# Mutating a minibinder against a transposase

The target is a transposase from Lactobacillaceae.

Target sequence: MGLQALNQTRVQLMHRFTQNSREYRVLKHHWRLFLKTYSDLNQHKSQWFAHLKNWFTQEQLVLQGLELNSIFQHTYFVAHSLVDALRCRDYLKFSQILNRADKVSPQLETTIKTYRKKLSLIRNMMTSNYSNGPLEGVNRKIKQIKRTAYGYRNWSHFYTRIRIEFTIQIKKEDQFENELIFL

Starting minibinder sequence: MSKKEFRIAALEFTLEMLESDLKMLEDLYKEELEDPPDSESKELRKEFPKAIKEVKKAIREVKKELKEV

This is the structural model for those sequences.
């Protein structure tokens, strides 16, 4: 929900620029980087970005997109903070983010309204040891996906796996998730 | 909330999240197909259908589990 809202916001902003513009190319061709949290962006090593014909760190590229629009910037940080709070089962942080008066995109506002409506359910899911049985199955799937991705980068599978992991944690009984903690 | 009621609600919310993920992947795939392919896009075009298939499978599994509750 939160990352879909962020993606829809990026696309809406992208279409305000001509297709041959630098702004359009940043938003269009590097959408994967906007799906990473700010802390996961490489801040030290430059890489070649063919669509921009220049060397940037991942952070430098994402900042070029975030600087285009303040609502998009706020939406980026709020969406990722909500996703992180859910992943970490941090109810207090999740609730604090929902209660802040931030100017975010209409797409993320819709997601935030849904989270507020389901807040007691989300709290119970976060504090429950409901998901423990499938963690072994999820860890096995993660190891299989890592083997499949050796020598090939596949971030779409990485994103899908994070969502499946959250689902399995909801479904099954209490068990410590040491491998997931170190990912 | 009873254990059954909680499980149903958690599965329904999970389904809503998976359907949101599916929509996002389909939108990204459509966006990728709108441009002329290059060397990077060749691999992405192979991987999007695989990711979409995995999410659709997860959606079917959650829907099946909802029917069994």
């Amino acid at each position: 929900m939160g990352l879909q809202a962020l993606n829809q916001t990026r696309v809406q902003l992208m279409h305000r620029f001509t297709q041959n513009s630098r702004e359009y190319r940043v938003l269009k061709h590097h959408w994967r980087l906007f799906l990473k949290t700010y802390s996961d962006l490489n801040q030290h090593k430059s890489q070649w970005f063919a669509h921009l014909k220049n060397w940037f760190t991942q952070e430098q590229l994402v900042l070029q997109g975030l600087e285009l629009n303040s609502i998009f910037q706020h939406t980026y940080f709020v969406a990722h903070s909500l996703v992180d709070a859910l992943r970490c089962r941090d109810y207090l942080k999740f609730s604090q983010i929902l209660n802040r008066a931030d100017k975010v995109s209409p797409q993320l506002e819709t997601t935030i309204k849904t989270y507020r409506k389901k807040l007691s359910l989300i709290r119970n899911m976060m504090t429950s040891n409901y998901s423990n049985g499938p963690l072994e199955g999820v860890n096995r799937k993660i190891k299989q996906i890592k083997r499949t991705a050796y020598g090939y980068r596949n971030w779409s599978h990485f994103y899908t796996r994070i969502r499946i992991e959250f689902t399995i944690q909801i479904k099954k009984e209490d068990q410590f998730e040491n491998e997931l903690i170190f990912l | 909330m009873s254990k059954k009621e909680f499980r149903i609600a958690a599965l329904e919310f999970t389904l809503e999240m998976l359907e949101s993920d599916l929509k996002m992947l389909e939108d990204l795939y459509k966006e990728e197909l709108e441009d002329p392919p290059d060397s990077e896009s060749k691999e992405l075009r192979k991987e999007f259908p695989k990711a979409i298939k995995e999410v659709k499978k997860a959606i079917r599994e959650v829907k099946k589990e909802l029917k069994e509750v």

All structures here are computed models of the complex, and all binding outcomes are predicted from them rather than measured.

## Round 1

Does A9->G + D21->H reduce the binder's predicted affinity for the target?

No, it raises it. Both mutations lie in the binder's first helix. G9 only grazes target L121, where alanine rested, and H21 gives up the aspartate's salt bridge to target R163 without finding a lasting partner. The binder shifts and sheds other interactions too, so the contacts do not explain the gain. This variant becomes the reference, the best design so far, on which further mutations are made.

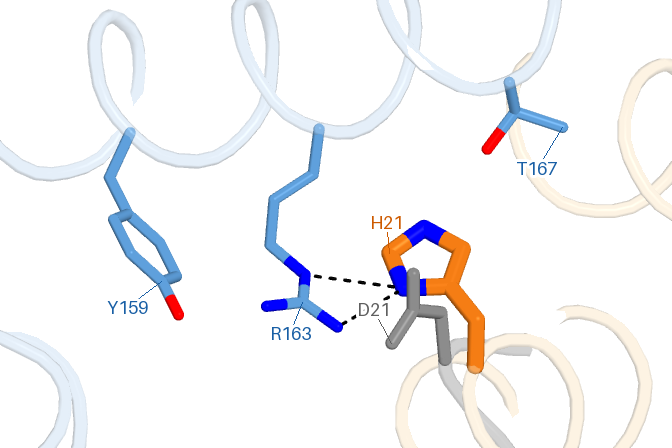
D21->H near target Y159, R163 and T167, with the old side chain gray, the new one orange and target residues blue. These views use one predicted model apiece and draw its polar contacts as dashes; the text follows the consensus of the predictions, so the two can differ.

## Round 2

Say we engineer G9->L + F13->Q + E32->F into the first helix. Gain, loss, or no real change in predicted binding?

A large loss, and the variant cannot be placed reliably on the target. In the reference, binder F13 nestles among target M1, Y115, I122 and M125, while binder G9 and E32 make only glancing contact. Polar glutamine probably suits that greasy patch poorly, though the two bulkier substitutions may contribute.

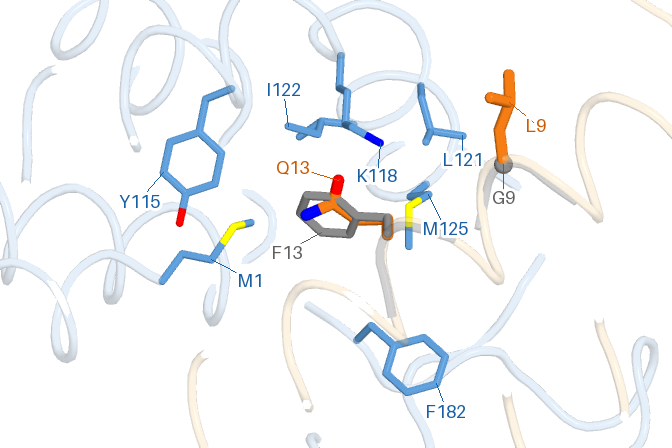
F13->Q and G9->L, laid onto the earlier pose, with target M1, Y115, K118, L121, I122 and M125.

## Round 3

Does F13->W + M24->T leave predicted binding intact?

No, it impairs it severely, and no dependable complex emerges. Tryptophan keeps position 13 aromatic but may be too large for the space beside target Y115, I122 and M125. Farther along the first helix, threonine may be too short to reach target L3, Q4 and N7 as methionine does. Either could account for the loss.

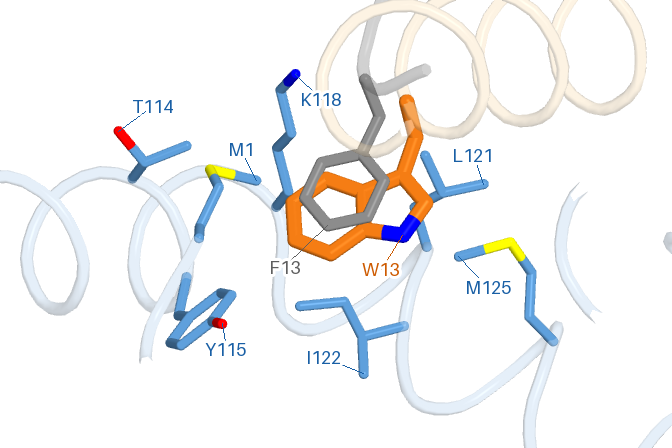
F13->W among target M1, Y115, K118, L121, I122 and M125.

## Round 4

Is modelled binding impaired by S20->G + E61->I + E65->R?

Yes, it is impaired. Binder S20, in the first helix, lies against target M1 and hydrogen-bonds to its backbone. Glycine has no hydroxyl to offer and merely brushes target Q4 in a shifted pose. Positions 61 and 65, in the second helix, have no lasting target contact before or after, so losing the serine is the likeliest cause.

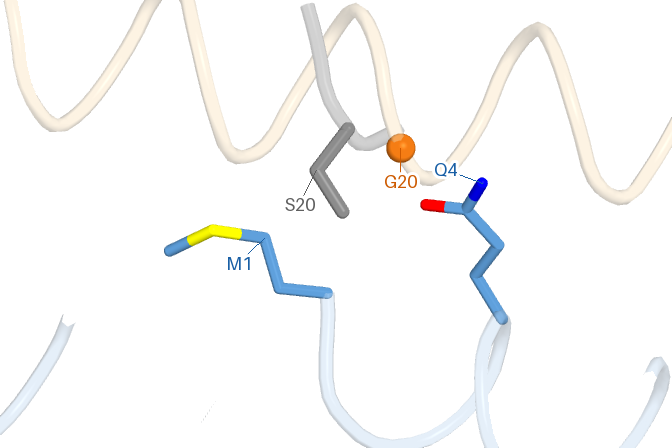
S20->G beside target M1 and Q4.

## Round 5

Does L28->I + E34->Y reduce the binder's computed affinity?

Yes, it reduces it. Late in the first helix, I28 still meets target N7 and W31 as leucine does, although the binder moves. Y34, however, trades a salt bridge with target K28 for faint contact with target Q19 and K28. The missing charge pair is a plausible cause, but isoleucine's different branching may also matter.

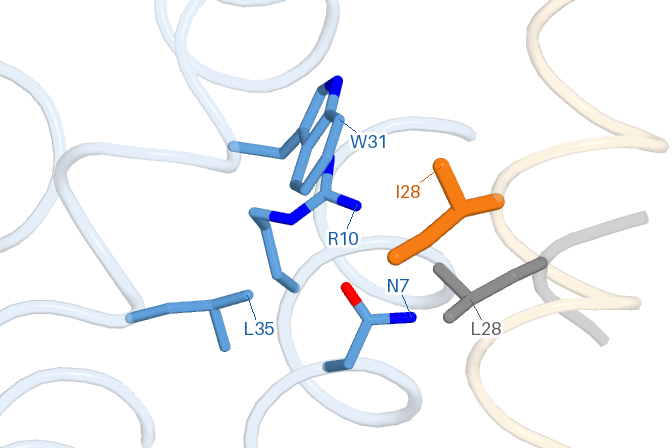
L28->I with target N7, R10, W31 and L35.

## Round 6

Say we build L28->T + L44->W into the binder. Is a gain, a loss, or no real change in binding expected?

A large loss. The binder repositions, and T28 stays against target W31 while exchanging its packing with target N7 for a hydrogen bond. In the second helix, W44 keeps leucine's partners, target W31 and R32, and adds target W155. These contacts do not explain the drop; perhaps the leucines simply fit better around W31.

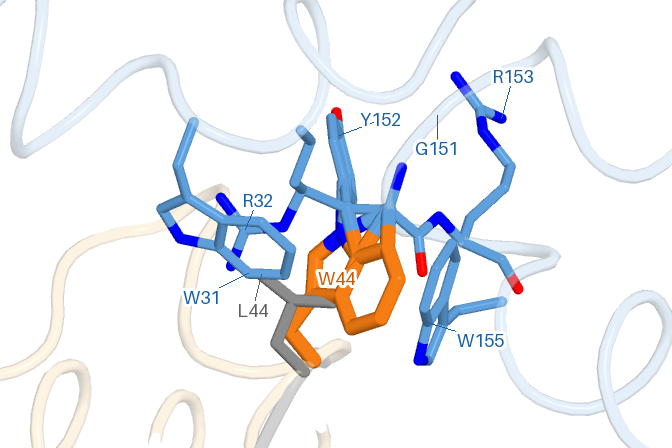
L44->W near target W31, R32 and W155, with the old binder laid onto the new pose.

## Round 7

Does H21->Y + K23->Y + L44->N leave modelled binding intact?

No, it weakens it greatly. In an altered pose, binder Y21 reaches target Y159 where histidine had no steady partner, and Y23 takes over lysine's contact with target Q4. Binder N44 hydrogen-bonds to target R32 but loses leucine's packing against target W31 and R32. That nonpolar contact may be worth more than the additions, although the three effects cannot be separated.

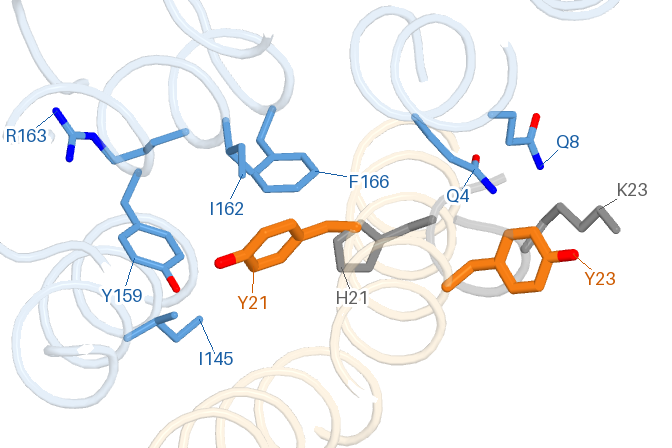
H21->Y and K23->Y with target Q4, Q8, Y159, R163 and F166.

## Round 8

Is predicted binding impaired by F6->N + A10->R + A58->V?

Yes, badly. Early in the first helix, F6 spreads across target L121, N124, M125 and Y130, whereas the small, polar N6 holds none of them in the shifted complex. Binder R10 still touches target M125, but brings a charge to a nonpolar spot. Position 58, in the second helix, stays out of steady contact. Removing the ring probably does much of the damage.

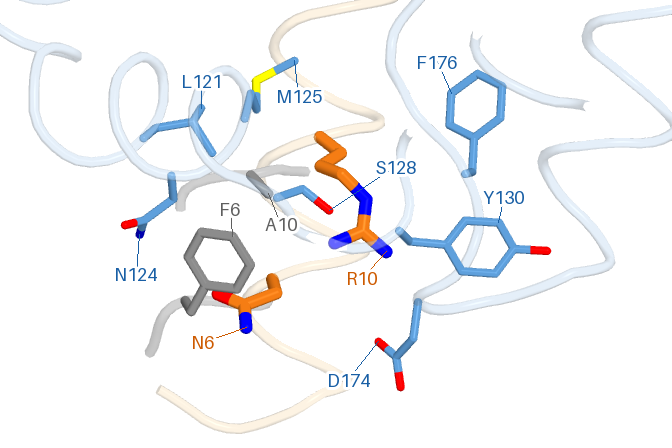
A10->R and F6->N near target L121, N124, M125, S128 and Y130.

## Round 9

Does F6->Y + F13->L + A51->F reduce the binder's expected affinity?

Yes, it lowers it. The binder settles differently, with Y6 keeping target L121, N124 and M125 but losing Y130. Binder L13 meets target L121 and M125 and misses M1, Y115 and I122. In the second helix, F51 finds target A149 and I162 where alanine had no partner. A reasonable reading is that these new contacts cannot offset thinner coverage of the hydrophobic patch.

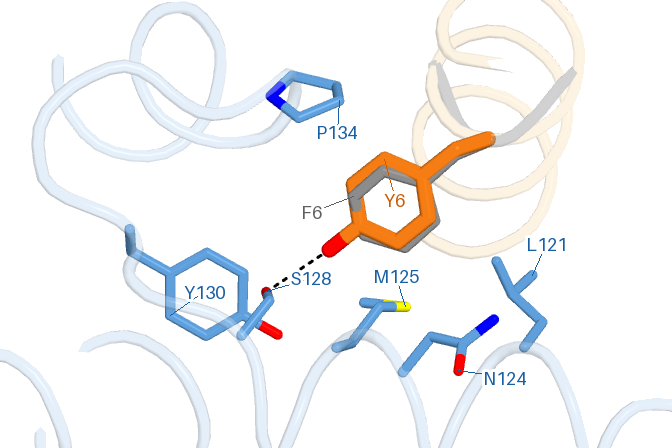
F6->Y near target L121, N124, M125 and Y130, with the old binder laid onto the new pose.

## Round 10

Say we introduce E16->R + S20->T + E54->K. Gain, loss, or no real change in computed binding?

A large loss. In the first helix, R16 still touches target M1 but forfeits glutamate's salt bridge to target K118, which it may repel. Binder T20 rests on target M1 and Q4 without serine's backbone hydrogen bond. The pose changes, and the previously unengaged position 54, in the second helix, just skims target Y152. Both lost polar interactions may contribute.

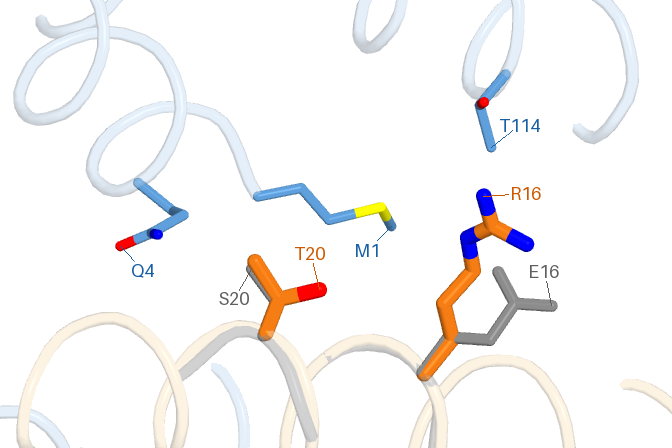
E16->R and S20->T with target M1, Q4 and T114, the old binder laid onto the new pose.

## Round 11

Does L44->H + F48->R leave predicted binding intact?

No, it impairs it heavily. In the reference, both second-helix residues press against target W31. Binder H44 retains only target R32, and R48 hardly reaches the tryptophan. As the binder moves, its F6 and A10 also lose hold of target M125. The broad ring of W31 appears to prefer hydrophobic neighbours.

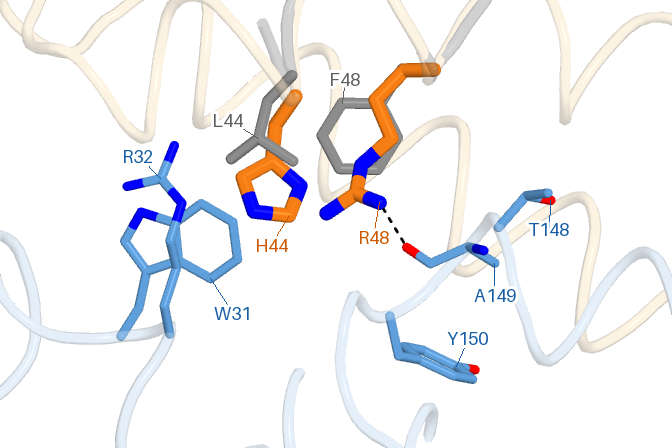
L44->H and F48->R near target W31 and R32, with the old binder laid onto the new pose.

## Round 12

Is computed binding impaired by M24->S + E65->S?

Yes, severely, and the binder's placement becomes uncertain. Binder E65 has no lasting target contact in the reference, whereas M24 lies along target L3, Q4 and N7. Together with round 3, this suggests that a short, polar side chain cannot replace methionine's long, flexible one.

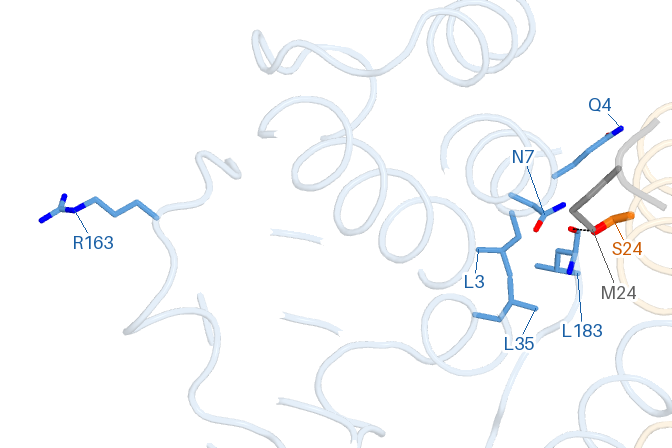
M24->S with target L3, Q4, N7 and L35.

## Round 13

Does F13->N + E54->I reduce the binder's predicted affinity?

Yes, sharply. Binder N13 hydrogen-bonds to target K118 but abandons the ring's contacts with target M1, Y115, I122 and M125. In the new pose, binder I54 gains target V138 and I145, and binder M17 gains target F166. These additions apparently cannot make up for the phenylalanine, which is missing only from variants that fare worse.

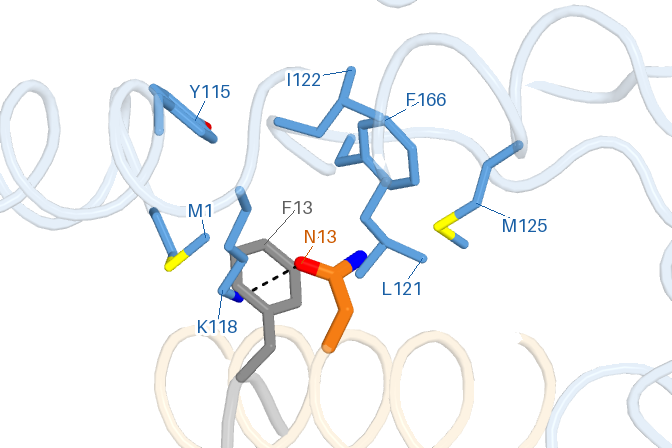
F13->N among target M1, Y115, K118, I122 and M125.

## Round 14

Say we engineer M17->F + D35->E into the binder. Gain, loss, or no real change in modelled binding?

A large loss. In the first helix, M17 only brushes target M1, and F17 does little more, grazing target M1 and F182. In the binder's loop, E35 sits more closely against target K28 than aspartate does. The binder shifts and its L28 leaves target N7, but the contacts give no clear reason for so large a drop.

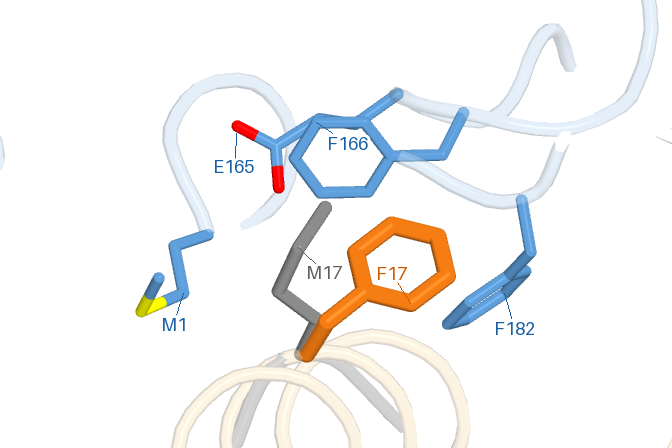
M17->F near target M1, E165, F166 and F182, with the old binder laid onto the new pose.

## Round 15

Does E16->M + M17->H leave predicted binding intact?

Yes, and it improves it. Binder M16 gives up the salt bridge with target K118 and instead lies against that lysine and target T114, while keeping target M1. Binder H17 turns a faint touch into packing with target M1 and Y115, and hydrogen-bonds to Y115. The pose adjusts, bringing binder M24 onto target L35.

The salt bridge is thus dispensable here, perhaps because methionine replaces it with packing that arginine did not supply. Histidine also offers a hydrogen-bonding ring, unlike the phenylalanine of round 14. Neither mutation is tested alone, and both enter the new reference.

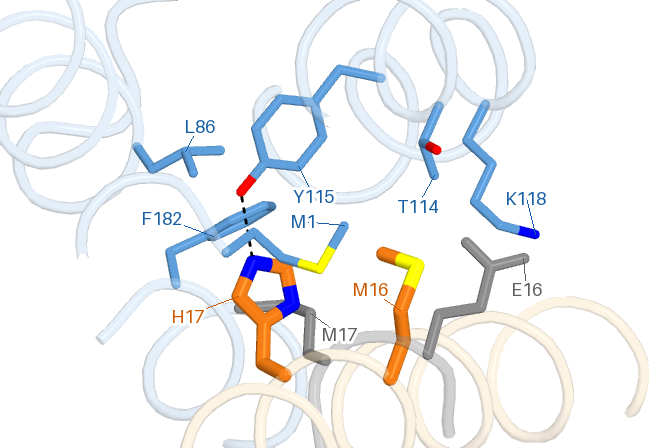
M17->H and E16->M with target M1, T114, Y115 and K118.

## Round 16

Is expected binding impaired by K3->E + A10->V + K23->Q?

Not at all; it is enhanced. All three lie in the first helix. In this reference, A10 only skims target L121 and M125, while the larger V10 sits against M125. Binder E3 grazes target G137 and V138 where lysine had no steady contact, and Q23 keeps the contact with target Q4. With a shift in pose, binder F6 regains target L121 and binder S20 hydrogen-bonds to target Q4. Valine plausibly fills a small nonpolar gap, though it cannot take sole credit. This variant becomes the reference.

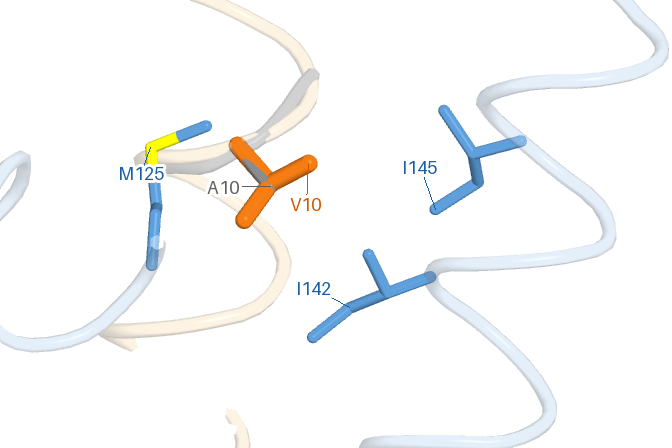
A10->V near target M125, I142 and I145, with the old binder laid onto the new pose.

## Round 17

Does V10->A + H21->D reduce the binder's modelled affinity?

Yes, it reduces it. Both mutations restore starting residues. Binder A10 makes only light contact with target L121, M125 and I181, and binder F6 slips off target L121 as the pose changes. D21, replacing an unengaged histidine, brushes target E165, a like charge, without recovering its salt bridge to target R163. The result fits a benefit from valine's extra bulk, but the aspartate may share the blame. The reference stands.

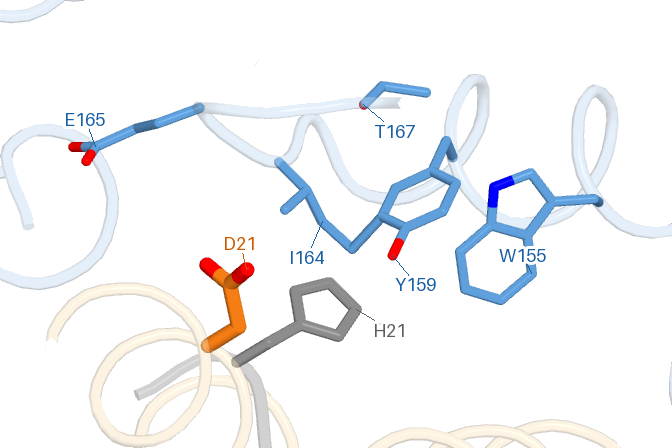
H21->D with target W155, Y159, I164, E165 and T167.

## The resulting design

The best design is the reference from round 16, predicted to bind far better than the start and modelled with a confident interface. It carries A9->G + D21->H, E16->M + M17->H, and K3->E + A10->V + K23->Q.

Final sequence: MSEKEFRIGVLEFTLMHLESHLQMLEDLYKEELEDPPDSESKELRKEFPKAIKEVKKAIREVKKELKEV

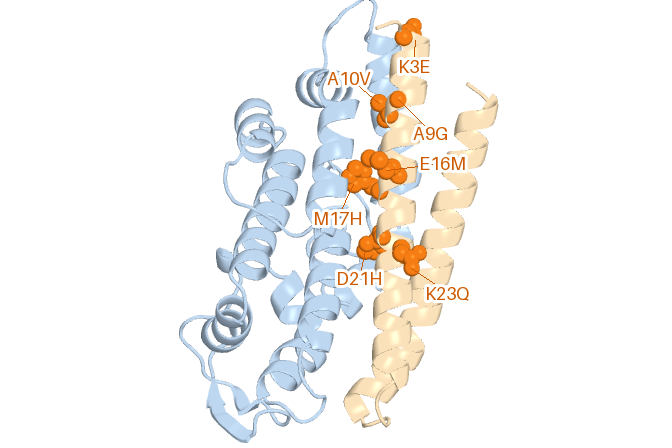
The whole final complex, with the target pale blue, the binder pale orange and side chains that differ from the start as orange spheres.

## What this target wants from a binder

Since every round combines mutations, preferences at single positions are inferences. The predictions favor hydrophobic cover for the target patch around Y115, L121, I122 and M125, with phenylalanines at binder positions 6 and 13 and a compact valine at 10. Beside it, they favor methionine at 16 against target T114 and K118, histidine at 17 bonding to target Y115, and serine at 20 bonding to the backbone of target M1.

Farther along, they favor a long nonpolar side chain at binder position 24, reaching target L3, Q4, N7 and L35, and binder L28, L44 and F48 around target W31. Acidic residues complement the nearby positive charges: binder E31, E34 and D35 pair with target K28, E31 also with target R10, and binder E40 with target R32.

The predictions disfavor small polar residues at binder positions 6, 13 and 24, tryptophan or leucine at 13, arginine at 10 or 16, phenylalanine at 17, and glycine or threonine at 20. They also argue against reshaping the leucines around target W31 or making that cluster polar, even when the replacement brings a new hydrogen bond.